The target was the chromophore lyase CpcT/CpeT of Paulinella chromatophora. Its site lay across several β-strands and neighbouring loops, where charged side chains mixed with hydrophobic ones.

Target sequence: MSASLSQLVHQLSARFNNQQQAFDNPPLYAHIVVNCRPLVHLLPGSLLIEQSYAMDPLKPYRIRVLRAQTRDEKLIIFSYSLSDEQKYWGSVYEPERMLKIEEKDLQAIEGCNYIVRKKNSNFIGEVEPGCRCLVDRKGVTTYIVSKFELTNKGEMRTLDRGHNPVTHEQLWGSLGGVFEFNRTTDFSKEIPYDWIEEWKK

Starting antibody Fv: VH: QVQLVQSGSELKKPGASVKVSCKASGYTFTSYDMNWVRQAPGQGLEWMGWINPRTGDTTYAQGFTGRFVFSLDTSVSTAYLQISSLKAEDTAVYYCAREWFSGYEDFDYWGQGTLVTVSS VL: DIQLTQSPSFLSASVGDRVTITCRASQGIDYYLAWYQQKPGKAPKLLIYWASTLQSGVPSRFSGSGSGTEFTLTISSLQPEDFATYYCQQYNNWPTFGGGTKVEIK

The predicted pose of the binder on its target:
Amino acid sequence: MSASLSQLVHQLSARFNNQQQAFDNPPLYAHIVVNCRPLVHLLPGSLLIEQSYAMDPLKPYRIRVLRAQTRDEKLIIFSYSLSDEQKYWGSVYEPERMLKIEEKDLQAIEGCNYIVRKKNSNFIGEVEPGCRCLVDRKGVTTYIVSKFELTNKGEMRTLDRGHNPVTHEQLWGSLGGVFEFNRTTDFSKEIPYDWIEEWKK
Amino acid sequence: QVQLVQSGSELKKPGASVKVSCKASGYTFTSYDMNWVRQAPGQGLEWMGWINPRTGDTTYAQGFTGRFVFSLDTSVSTAYLQISSLKAEDTAVYYCAREWFSGYEDFDYWGQGTLVTVSS
Amino acid sequence: DIQLTQSPSFLSASVGDRVTITCRASQGIDYYLAWYQQKPGKAPKLLIYWASTLQSGVPSRFSGSGSGTEFTLTISSLQPEDFATYYCQQYNNWPTFGGGTKVEIK
């Protein structure tokens, strides 16, 4: 289990880009950049994630702190919001700004954790069931269906959709299928050795 | 829009072979595993196995490790099920079904089914 | 292999009734359970996955619940078009299906 946790954090710690998919399918897939980078000064497994359109890399449409942990022999990624999100936009490109994020700035988002399992050397994560991960978007509350796969070859595939909590109709998100990302920058060498040693205990 | 279109029904004698096709459209064929599911007349659903279109790797459920062969032609986005040495108990509807991601998932799109009838 | 036991195998109900179908797994499968509806002569249709998430286009009268080894599909107000056979399917490991529940409208 500790080896799987370390591998999960290593595979998450990267910049991902769907440029090939977006280039080959312009009306179907937006060009997205996902940065997921270790917050080395916080609790083990903490990652800053910023998701942006490639044309606006400093204006992420989603910024979160993730914390990968083992709970009762299961891999779980806990999700946290930041108390002042806009202050931290683009910090994933600036390590000195990332260091200013403190534990007190993190607020757990009920219902938005990911349950993760390892399948055939890949990781599959899905937001916990119950339709409880709520996001307000343009005055409309939606619950999020979110699923990802990380391959041992550096690929990431994602599905993100927002649904009406009453009718369950999809209001936004992937219509053309899953997004297919390749690893373009490796941040796994930034993972503190102390995290790896803590996971071995 | 995702579609899985299967070949037409087949009437065969015991000992013959059959090859069912499943042509995919509306998605990247190599991004999703293809599964085969059997339903004998009046019976429930039985998973037969899957094939990974990226690698060609196959997994067969217990009871399907002999006469049943999965294959692909990625140039035409088509999966195949071949059944050899047909027996009367092979009479069933055979479905292809797409997984949402790689391996061990729910099946979001199904072909219309191919009835294979084996009688003397 | 993980065995799924559905109950009941058959039920008859009136339009407007609340219908509950159960699926029991032979070992823990967390939330890796889907429900399908199949009408005669047609392919199965995915209704619910991840134990409780409705597939797009499925009416909200359908709901799923449960985790671990016990799962339920509920139809809150049965409609004439809900006459069908319902299957659960686990995907924690190699997929297996339950035996099915045939729902007939009185």
């Amino acid at each position: 289990m500790s080896a799987s946790l370390s591998q999960l954090v290593h595979q998450l710690s990267a910049r991902f880009n769907n440029q090939q998919q977006a280039f080959d399918n312009p009306p179907l897939y937006a060009h997205i950049v996902v940065n997921c980078r270790p917050l080395v000064h916080l609790l083990p497994g903490s990652l800053l994630i910023e998701q942006s359109y490639a044309m606006d890399p400093l204006k992420p449409y989603r910024i979160r702190v993730l914390r990968a942990q083992t709970r009762d022999e299961k891999l779980i990624i806990f999700s946290y919001s930041l108390s002042d999100e806009q202050k931290y936009w683009g910090s994933v490109y600036e390590p000195e700004r990332m260091l200013k994020i403190e534990e007190k700035d993190l607020q757990a988002i009920e219902g938005c954790n990911y349950i993760v399992r390892k399948k055939n050397s890949n990781f599959i994560g899905e937001v916990e069931p119950g339709c409880r991960c709520l996001v307000d978007r343009k005055g409309v509350t939606t619950y999020i269906v979110s699923k990802f796969e990380l391959t041992n070859k550096g690929e990431m595939r994602t599905l993100d959709r927002g649904h009406n909590p009453v009718t369950h109709e999809q209001l936004w998100g992937s219509l053309g299928g899953v997004f297919e990302f390749n690893r373009t920058t490796d941040f796994s060498k930034e993972i503190p050795y102390d995290w790896i040693e803590e996971w071995k205990k | 829009q995702v579609q899985l279109v299967q070949s037409g029904s087949e009437l065969k004698k015991p000992g013959a072979s059959v090859k069912v096709s499943c042509k995919a459209s509306g998605y990247t064929f190599t991004s999703y595993d293809m599964n085969w599911v059997r339903q004998a007349p009046g019976q429930g659903l039985e998973w037969m196995g899957w094939i990974n279109p990226r690698t060609g790797d196959t997994t067969y459920a217990q009871g399907f490790t002999g006469r049943f062969v999965f294959s692909l032609d990625t140039s035409v986005s088509t999966a195949y099920l071949q059944i050899s040495s047909l027996k009367a108990e092979d009479t069933a509807v055979y479905y292809c079904a797409r997984e949402w991601f790689s391996g061990y998932e729910d099946f979001d799109y199904w072909g219309q089914g191919t009835l294979v009838t084996v009688s003397s | 292999d993980i065995q799924l036991t559905q109950s009941p195998s058959f039920l008859s109900a009136s339009v407007g009734d609340r219908v509950t179908i159960t699926c029991r797994a032979s070992q823990g499968i967390d939330y890796y359970l889907a429900w399908y509806q199949q009408k005669p002569g047609k392919a199965p249709k995915l209704l619910i996955y991840w134990a409780s998430t409705l597939q797009s286009g499925v009416p909200s009268r359908f709901s799923g619940s449960g985790s671990g080894t016990e799962f339920t599909l509920t139809i809150s107000s049965l409609q004439p078009e809900d006459f069908a056979t319902y299957y659960c399917q686990q995907y924690n490991n190699w997929p297996t299906f339950g035996g099915g529940t045939k729902v007939e409208i009185k």

Numbering is sequential along each chain. Antibody residues are marked heavy or light, and unmarked residues belong to the target. All structures and binding changes were computed, and none was checked by experiment.

At the start, heavy CDR3 lay against the strands around K147 and R157, while the light chain reached I115, R117 and P129. Each variant was made from the best design so far, called the parent sequence.

## Heavy W100Y

Heavy W100, in CDR3, rested against L159 and R161. Its swap to tyrosine was predicted to bind about as well as the parent sequence and was not kept. The tyrosine touched L159 and V178 and hydrogen-bonded to R161 and, through its backbone, R157. Heavy F101 lost V178, so the changes may have offset one another.

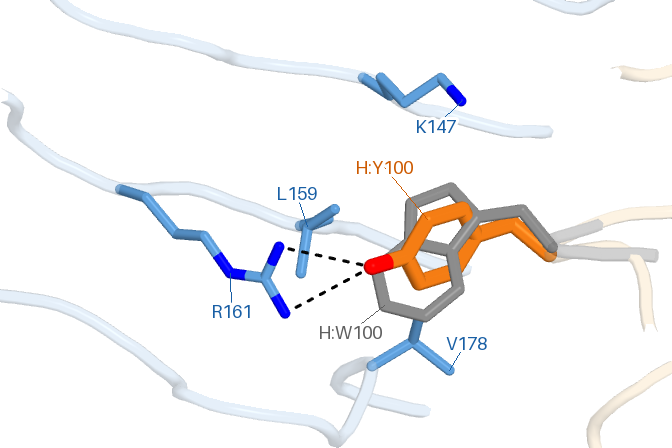
Heavy W100Y, with the old side chain gray, the new one orange, and target K147, L159, R161 and V178 blue. Throughout, dashed lines are the polar contacts of just the one model drawn; the text counts only contacts that most of the models share.

## Light W50Y/N93D

Light W50, in CDR2, touched I115, E126 and P129 and hydrogen-bonded to the V127 backbone. Light N93, in CDR3, grazed R117. The predicted outcome was a gain of affinity, and both swaps were carried forward. Light Y50 hydrogen-bonded to the E126 and V127 backbones and lay against E126, E128 and P129, while light D93 made no lasting contact. The tyrosine hydroxyl plausibly suited this exposed backbone, although neither swap was tested alone.

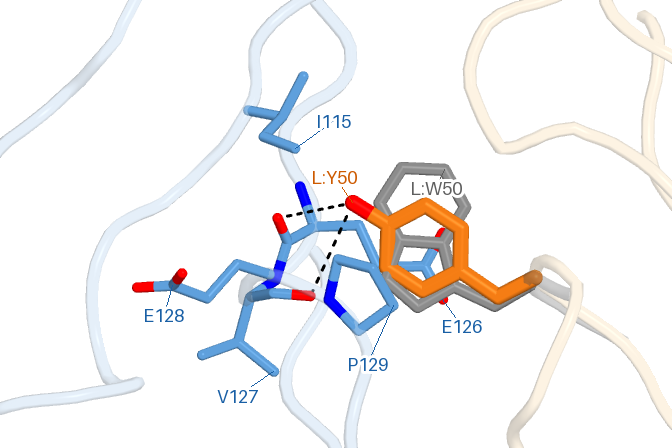
Light W50Y with target I115 and E126 through P129.

## Heavy S102T and light D93N

Heavy S102 brushed E149 and R157, and light D93 had no stable partner. The variant was modelled as affinity-lowering and was dropped. Heavy T102 only skimmed N122, I124 and E149, and light N93 stayed free. These contacts did not explain the loss.

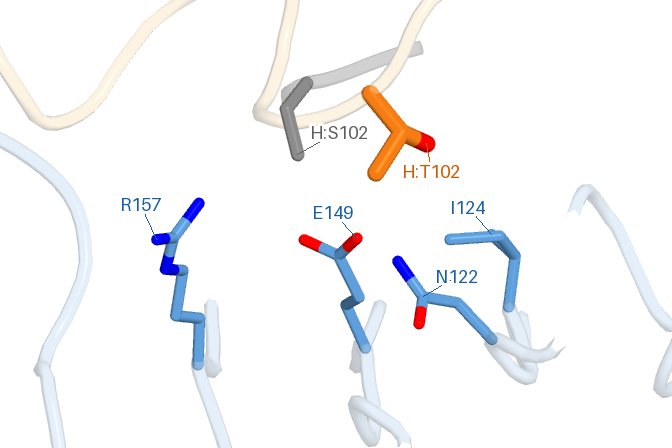
Heavy S102T with target N122, I124, E149 and R157.

## Light T53I/D93N

Light T53, in CDR2, leaned on C131, while light D93 was unengaged. Against the parent sequence, predicted binding was far worse, and the pair was discarded. Light I53 touched V145 instead of C131. Losing that contact or the polar hydroxyl may have hurt, but the second swap could also have contributed.

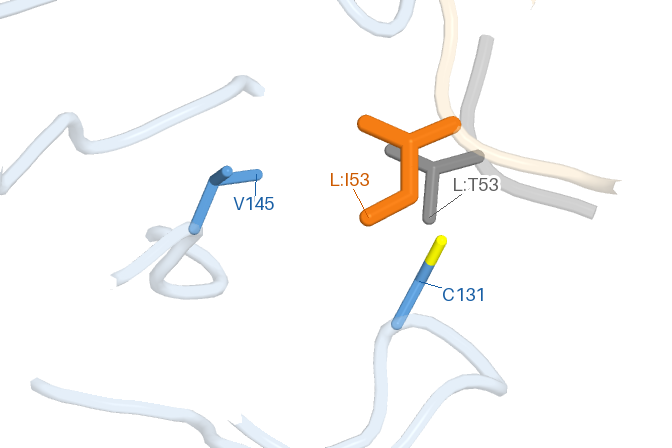
Light T53I with target C131 and V145.

## Light Y50H/D93N

Light Y50 held the E126 and V127 backbones, whereas light D93 held nothing steadily. The predicted outcome was a loss of affinity, so the parent sequence stood. Light H50 hydrogen-bonded to E126 and touched P129 but lost V127 and E128. The smaller ring probably covered this stretch less well, though light D93N again confounded the comparison.

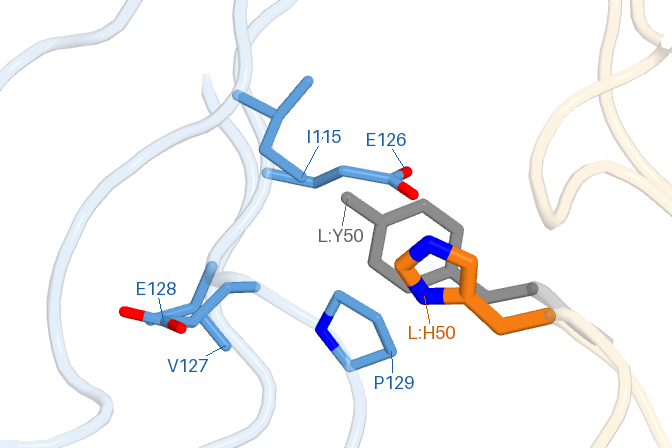
Light Y50H with target I115 and E126 through P129.

## Heavy E99G/W100F/F101W and light D93N

Heavy W100 touched L159, and heavy F101 touched K147, F148, E149 and R157. Heavy E99 and light D93 lacked stable contacts. The variant was modelled as strongly affinity-enhancing and became the parent sequence.

Heavy F100 now lay against K147, R157, L159 and V178, with a backbone hydrogen bond to R157. Heavy W101 covered I124, G125, E126 and K147, so the two rings spanned more of the strands. Heavy G99 and light N93 had no steady partners, but glycine may have let the loop settle differently. No single swap could be credited.

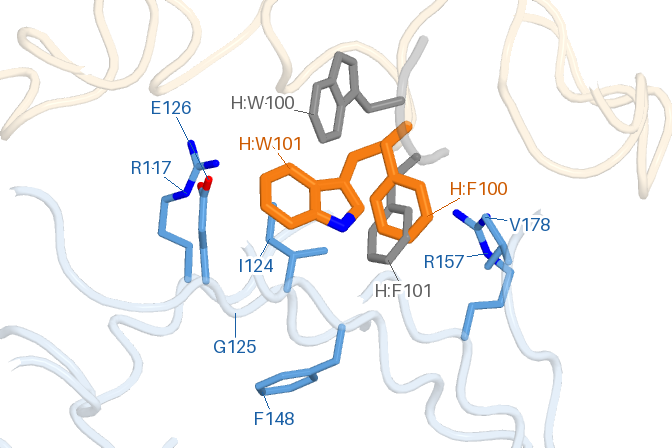
Heavy W100F/F101W with target R117, I124, G125, E126, F148, R157 and V178.

## Heavy G99E/F100D

Heavy G99 made no lasting contact, while heavy F100 sat among K147, R157, L159 and V178. Predicted binding was far worse than for the parent sequence, and the variant was dropped. It could not be placed reliably on the target, so its contacts were unknown. A short, charged aspartate was probably a poor substitute for a ring on L159 and V178, and losing the glycine may have added to the cost.

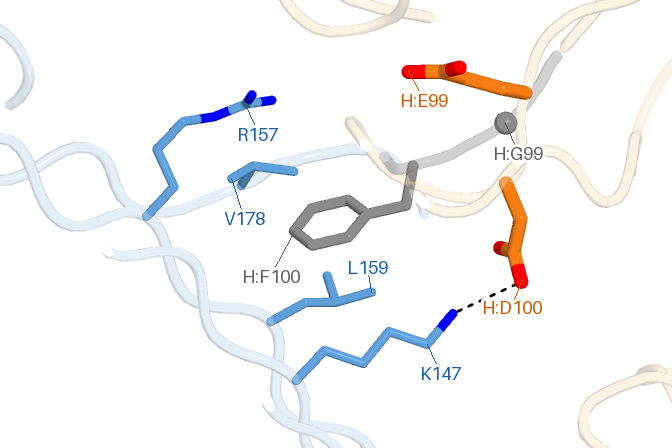
Heavy G99E/F100D with target K147, R157, L159 and V178.

## Heavy G99E/D106Y

Heavy D106 grazed K147, and heavy G99 had no stable partner. The predicted outcome was a large loss of affinity, and neither swap was kept. Heavy Y106 still only grazed K147, but the antibody shifted, and heavy F100 lost its backbone bond to R157. Both variants that restored heavy E99 fared badly, which suggested, without isolating it, a role for glycine in shaping the loop.

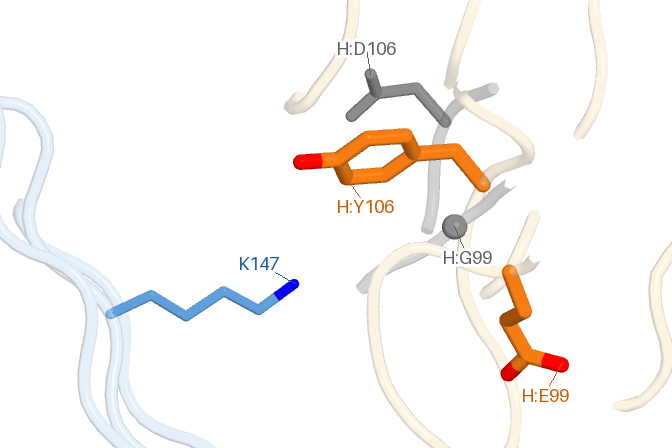
Heavy G99E/D106Y with target K147.

## Heavy E105Y and light Y31W

Heavy E105 formed a salt bridge with K147, and light Y31, in CDR1, touched P129. The variant was modelled as affinity-preserving and was not adopted. Heavy Y105 lay against I124 and K147, and light W31 added K74. The extra packing may have been cancelled by the loss of the salt bridge and of backbone bonds to R157.

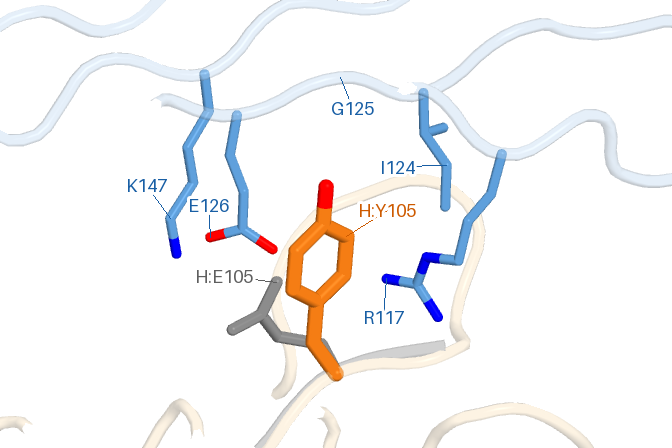
Heavy E105Y with target R117, I124, G125, E126 and K147.

## Heavy W101Y/E105Y and light Y31W

The same two swaps, beside K147 and P129, were joined by one at heavy W101, which covered I124 through E126 and K147. Predicted binding was slightly better than for the parent sequence, and all three were kept.

Heavy Y101 hydrogen-bonded to N122 and the K119 backbone and touched I124 and E149. Light W31 also reached I115. Only heavy W101Y separated this variant from the previous one, so in this setting a ring with a hydroxyl seemed a little better suited to that polar edge.

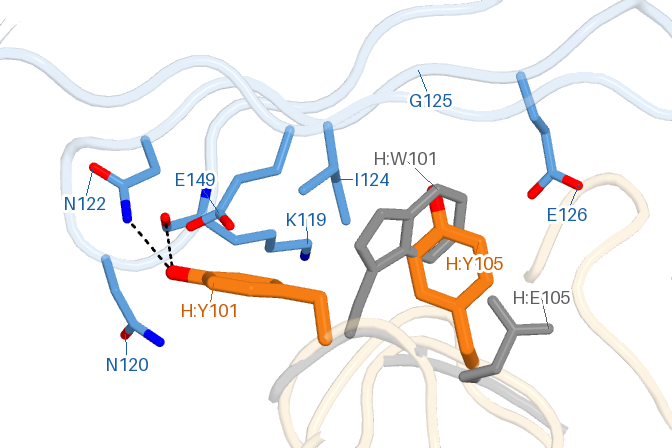
Heavy W101Y/E105Y with target K119, N120, N122, I124 through E126, and E149.

## Heavy D106E and light T53R

Heavy D106 brushed K147, and light T53 touched C131. The predicted outcome was essentially no change in affinity, so the parent sequence stayed. Heavy E106 formed a salt bridge with K147 but approached the like-charged E126. Light R53 paired with E126 and touched C131 and V145, while heavy Y101 lost its K119 bond. Surface salt bridges often repay little more than the cost of shedding water, which may have applied here.

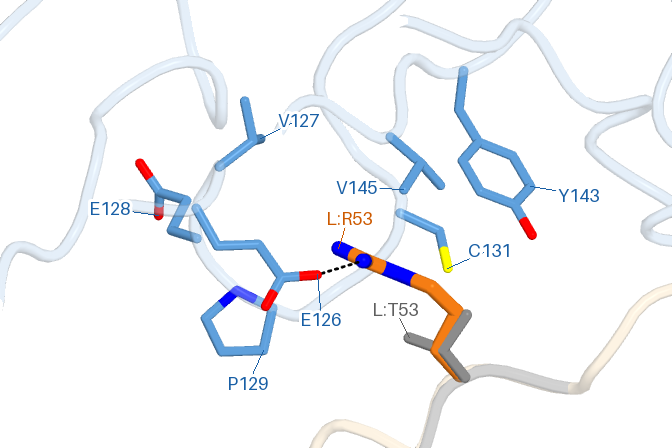
Light T53R with target E126 through P129, C131, Y143 and V145.

## Heavy S102G/D106E

Heavy S102 and heavy D106 made only glancing contact, with N120 and K147 respectively. The variant was modelled as affinity-enhancing and was carried forward.

Heavy E106 again paired with K147 near E126, and heavy G102 had no steady contact. Heavy F100 regained L159, heavy Y104 regained I124, and light N92 recovered its backbone bond to R117. Since heavy D106E had brought no gain alongside light T53R, glycine may have helped by letting its neighbours seat better.

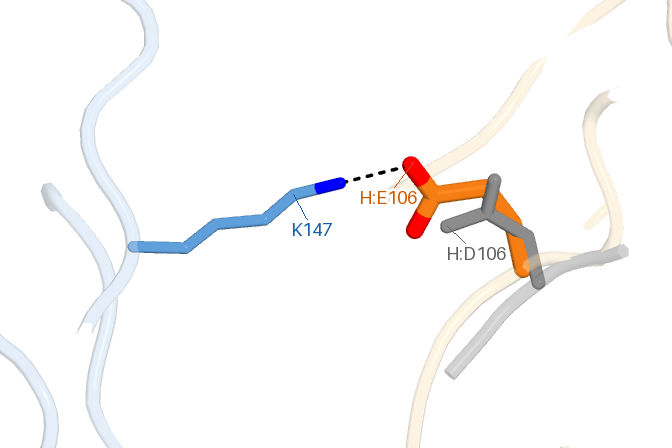
Heavy D106E with target K147.

## Heavy Y105E and light W31Y

Heavy Y105 touched I124, E126 and K147 and hydrogen-bonded to the G125 backbone, while light W31 covered I115 and P129. Against the parent sequence, predicted binding was slightly worse, and the swaps were dropped. Heavy E105 paired with K147 but sat near the negative E126, and light Y31 kept only P129. Reduced packing was a plausible cause of the small decline.

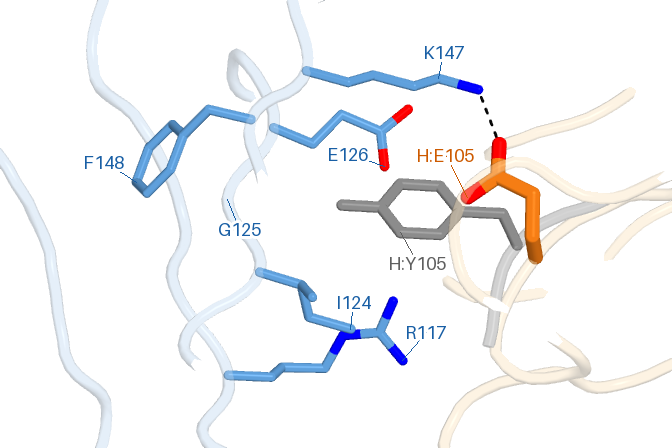
Heavy Y105E with target R117, I124 through E126, K147 and F148.

## Heavy Y105E/Y109S and light T53R

Heavy Y105 lay across I124 through E126 and K147, heavy Y109 had no stable contact, and light T53 touched C131. The predicted outcome was a slight loss of affinity, and the parent sequence was retained. Heavy E105 paired with K147, light R53 paired with E126 and touched C131, Y143 and V145, and heavy S109 stayed free. The salt bridges apparently did not quite replace the lost ring contacts, though the swaps were not separated.

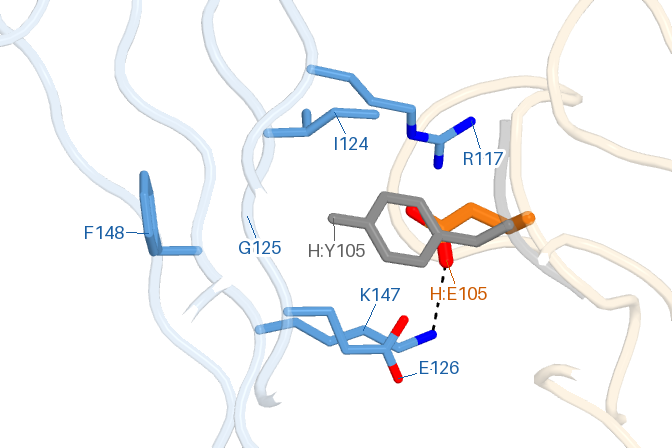
Heavy Y105E beside target R117, I124 through E126, K147 and F148.

## The final design and what the target favored

The best design came from the heavy S102G/D106E variant and was predicted to bind far better than the start. In all, it carried heavy E99G/W100F/F101Y/S102G/E105Y/D106E and light Y31W/W50Y.

Final sequence: VH: QVQLVQSGSELKKPGASVKVSCKASGYTFTSYDMNWVRQAPGQGLEWMGWINPRTGDTTYAQGFTGRFVFSLDTSVSTAYLQISSLKAEDTAVYYCARGFYGGYYEFDYWGQGTLVTVSS VL: DIQLTQSPSFLSASVGDRVTITCRASQGIDWYLAWYQQKPGKAPKLLIYYASTLQSGVPSRFSGSGSGTEFTLTISSLQPEDFATYYCQQYNNWPTFGGGTKVEIK

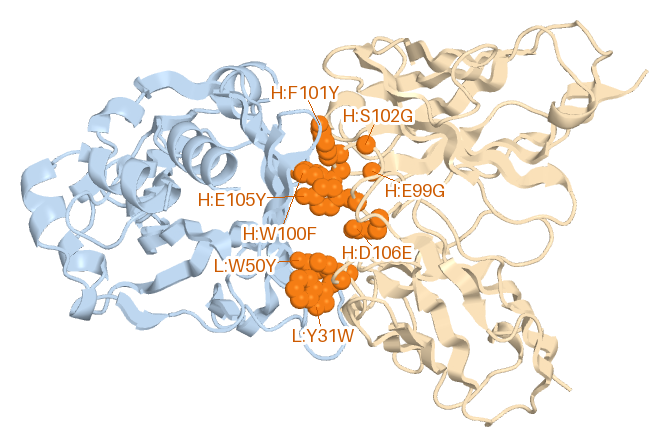
The final complex, with the target pale blue, the antibody pale orange, and side chains that differ from the start as orange spheres.

The predictions favored an aromatic heavy CDR3 spread across the strands: phenylalanine at heavy 100 against R157, L159 and V178, and tyrosines at heavy 101 and 105 that combined packing on I124 with hydrogen bonds. Glycines at heavy 99 and 102 accompanied the clearest gains in that loop, and glutamate at heavy 106 reached K147. On the light chain, they favored tyrosine at 50 along E126 through P129, tryptophan at 31 over I115 and P129, and a polar residue at 53 that kept contact with C131. Backbone bonds from heavy Y104, light Y91 and light N92 held R117.

The predictions argued against acidic residues at heavy 99 and 100 and, mildly, at heavy 105. Variants with heavy T102, heavy Y106, light H50 or light I53 also fared worse. Because most swaps came in groups, these preferences were best supported in the combinations tried.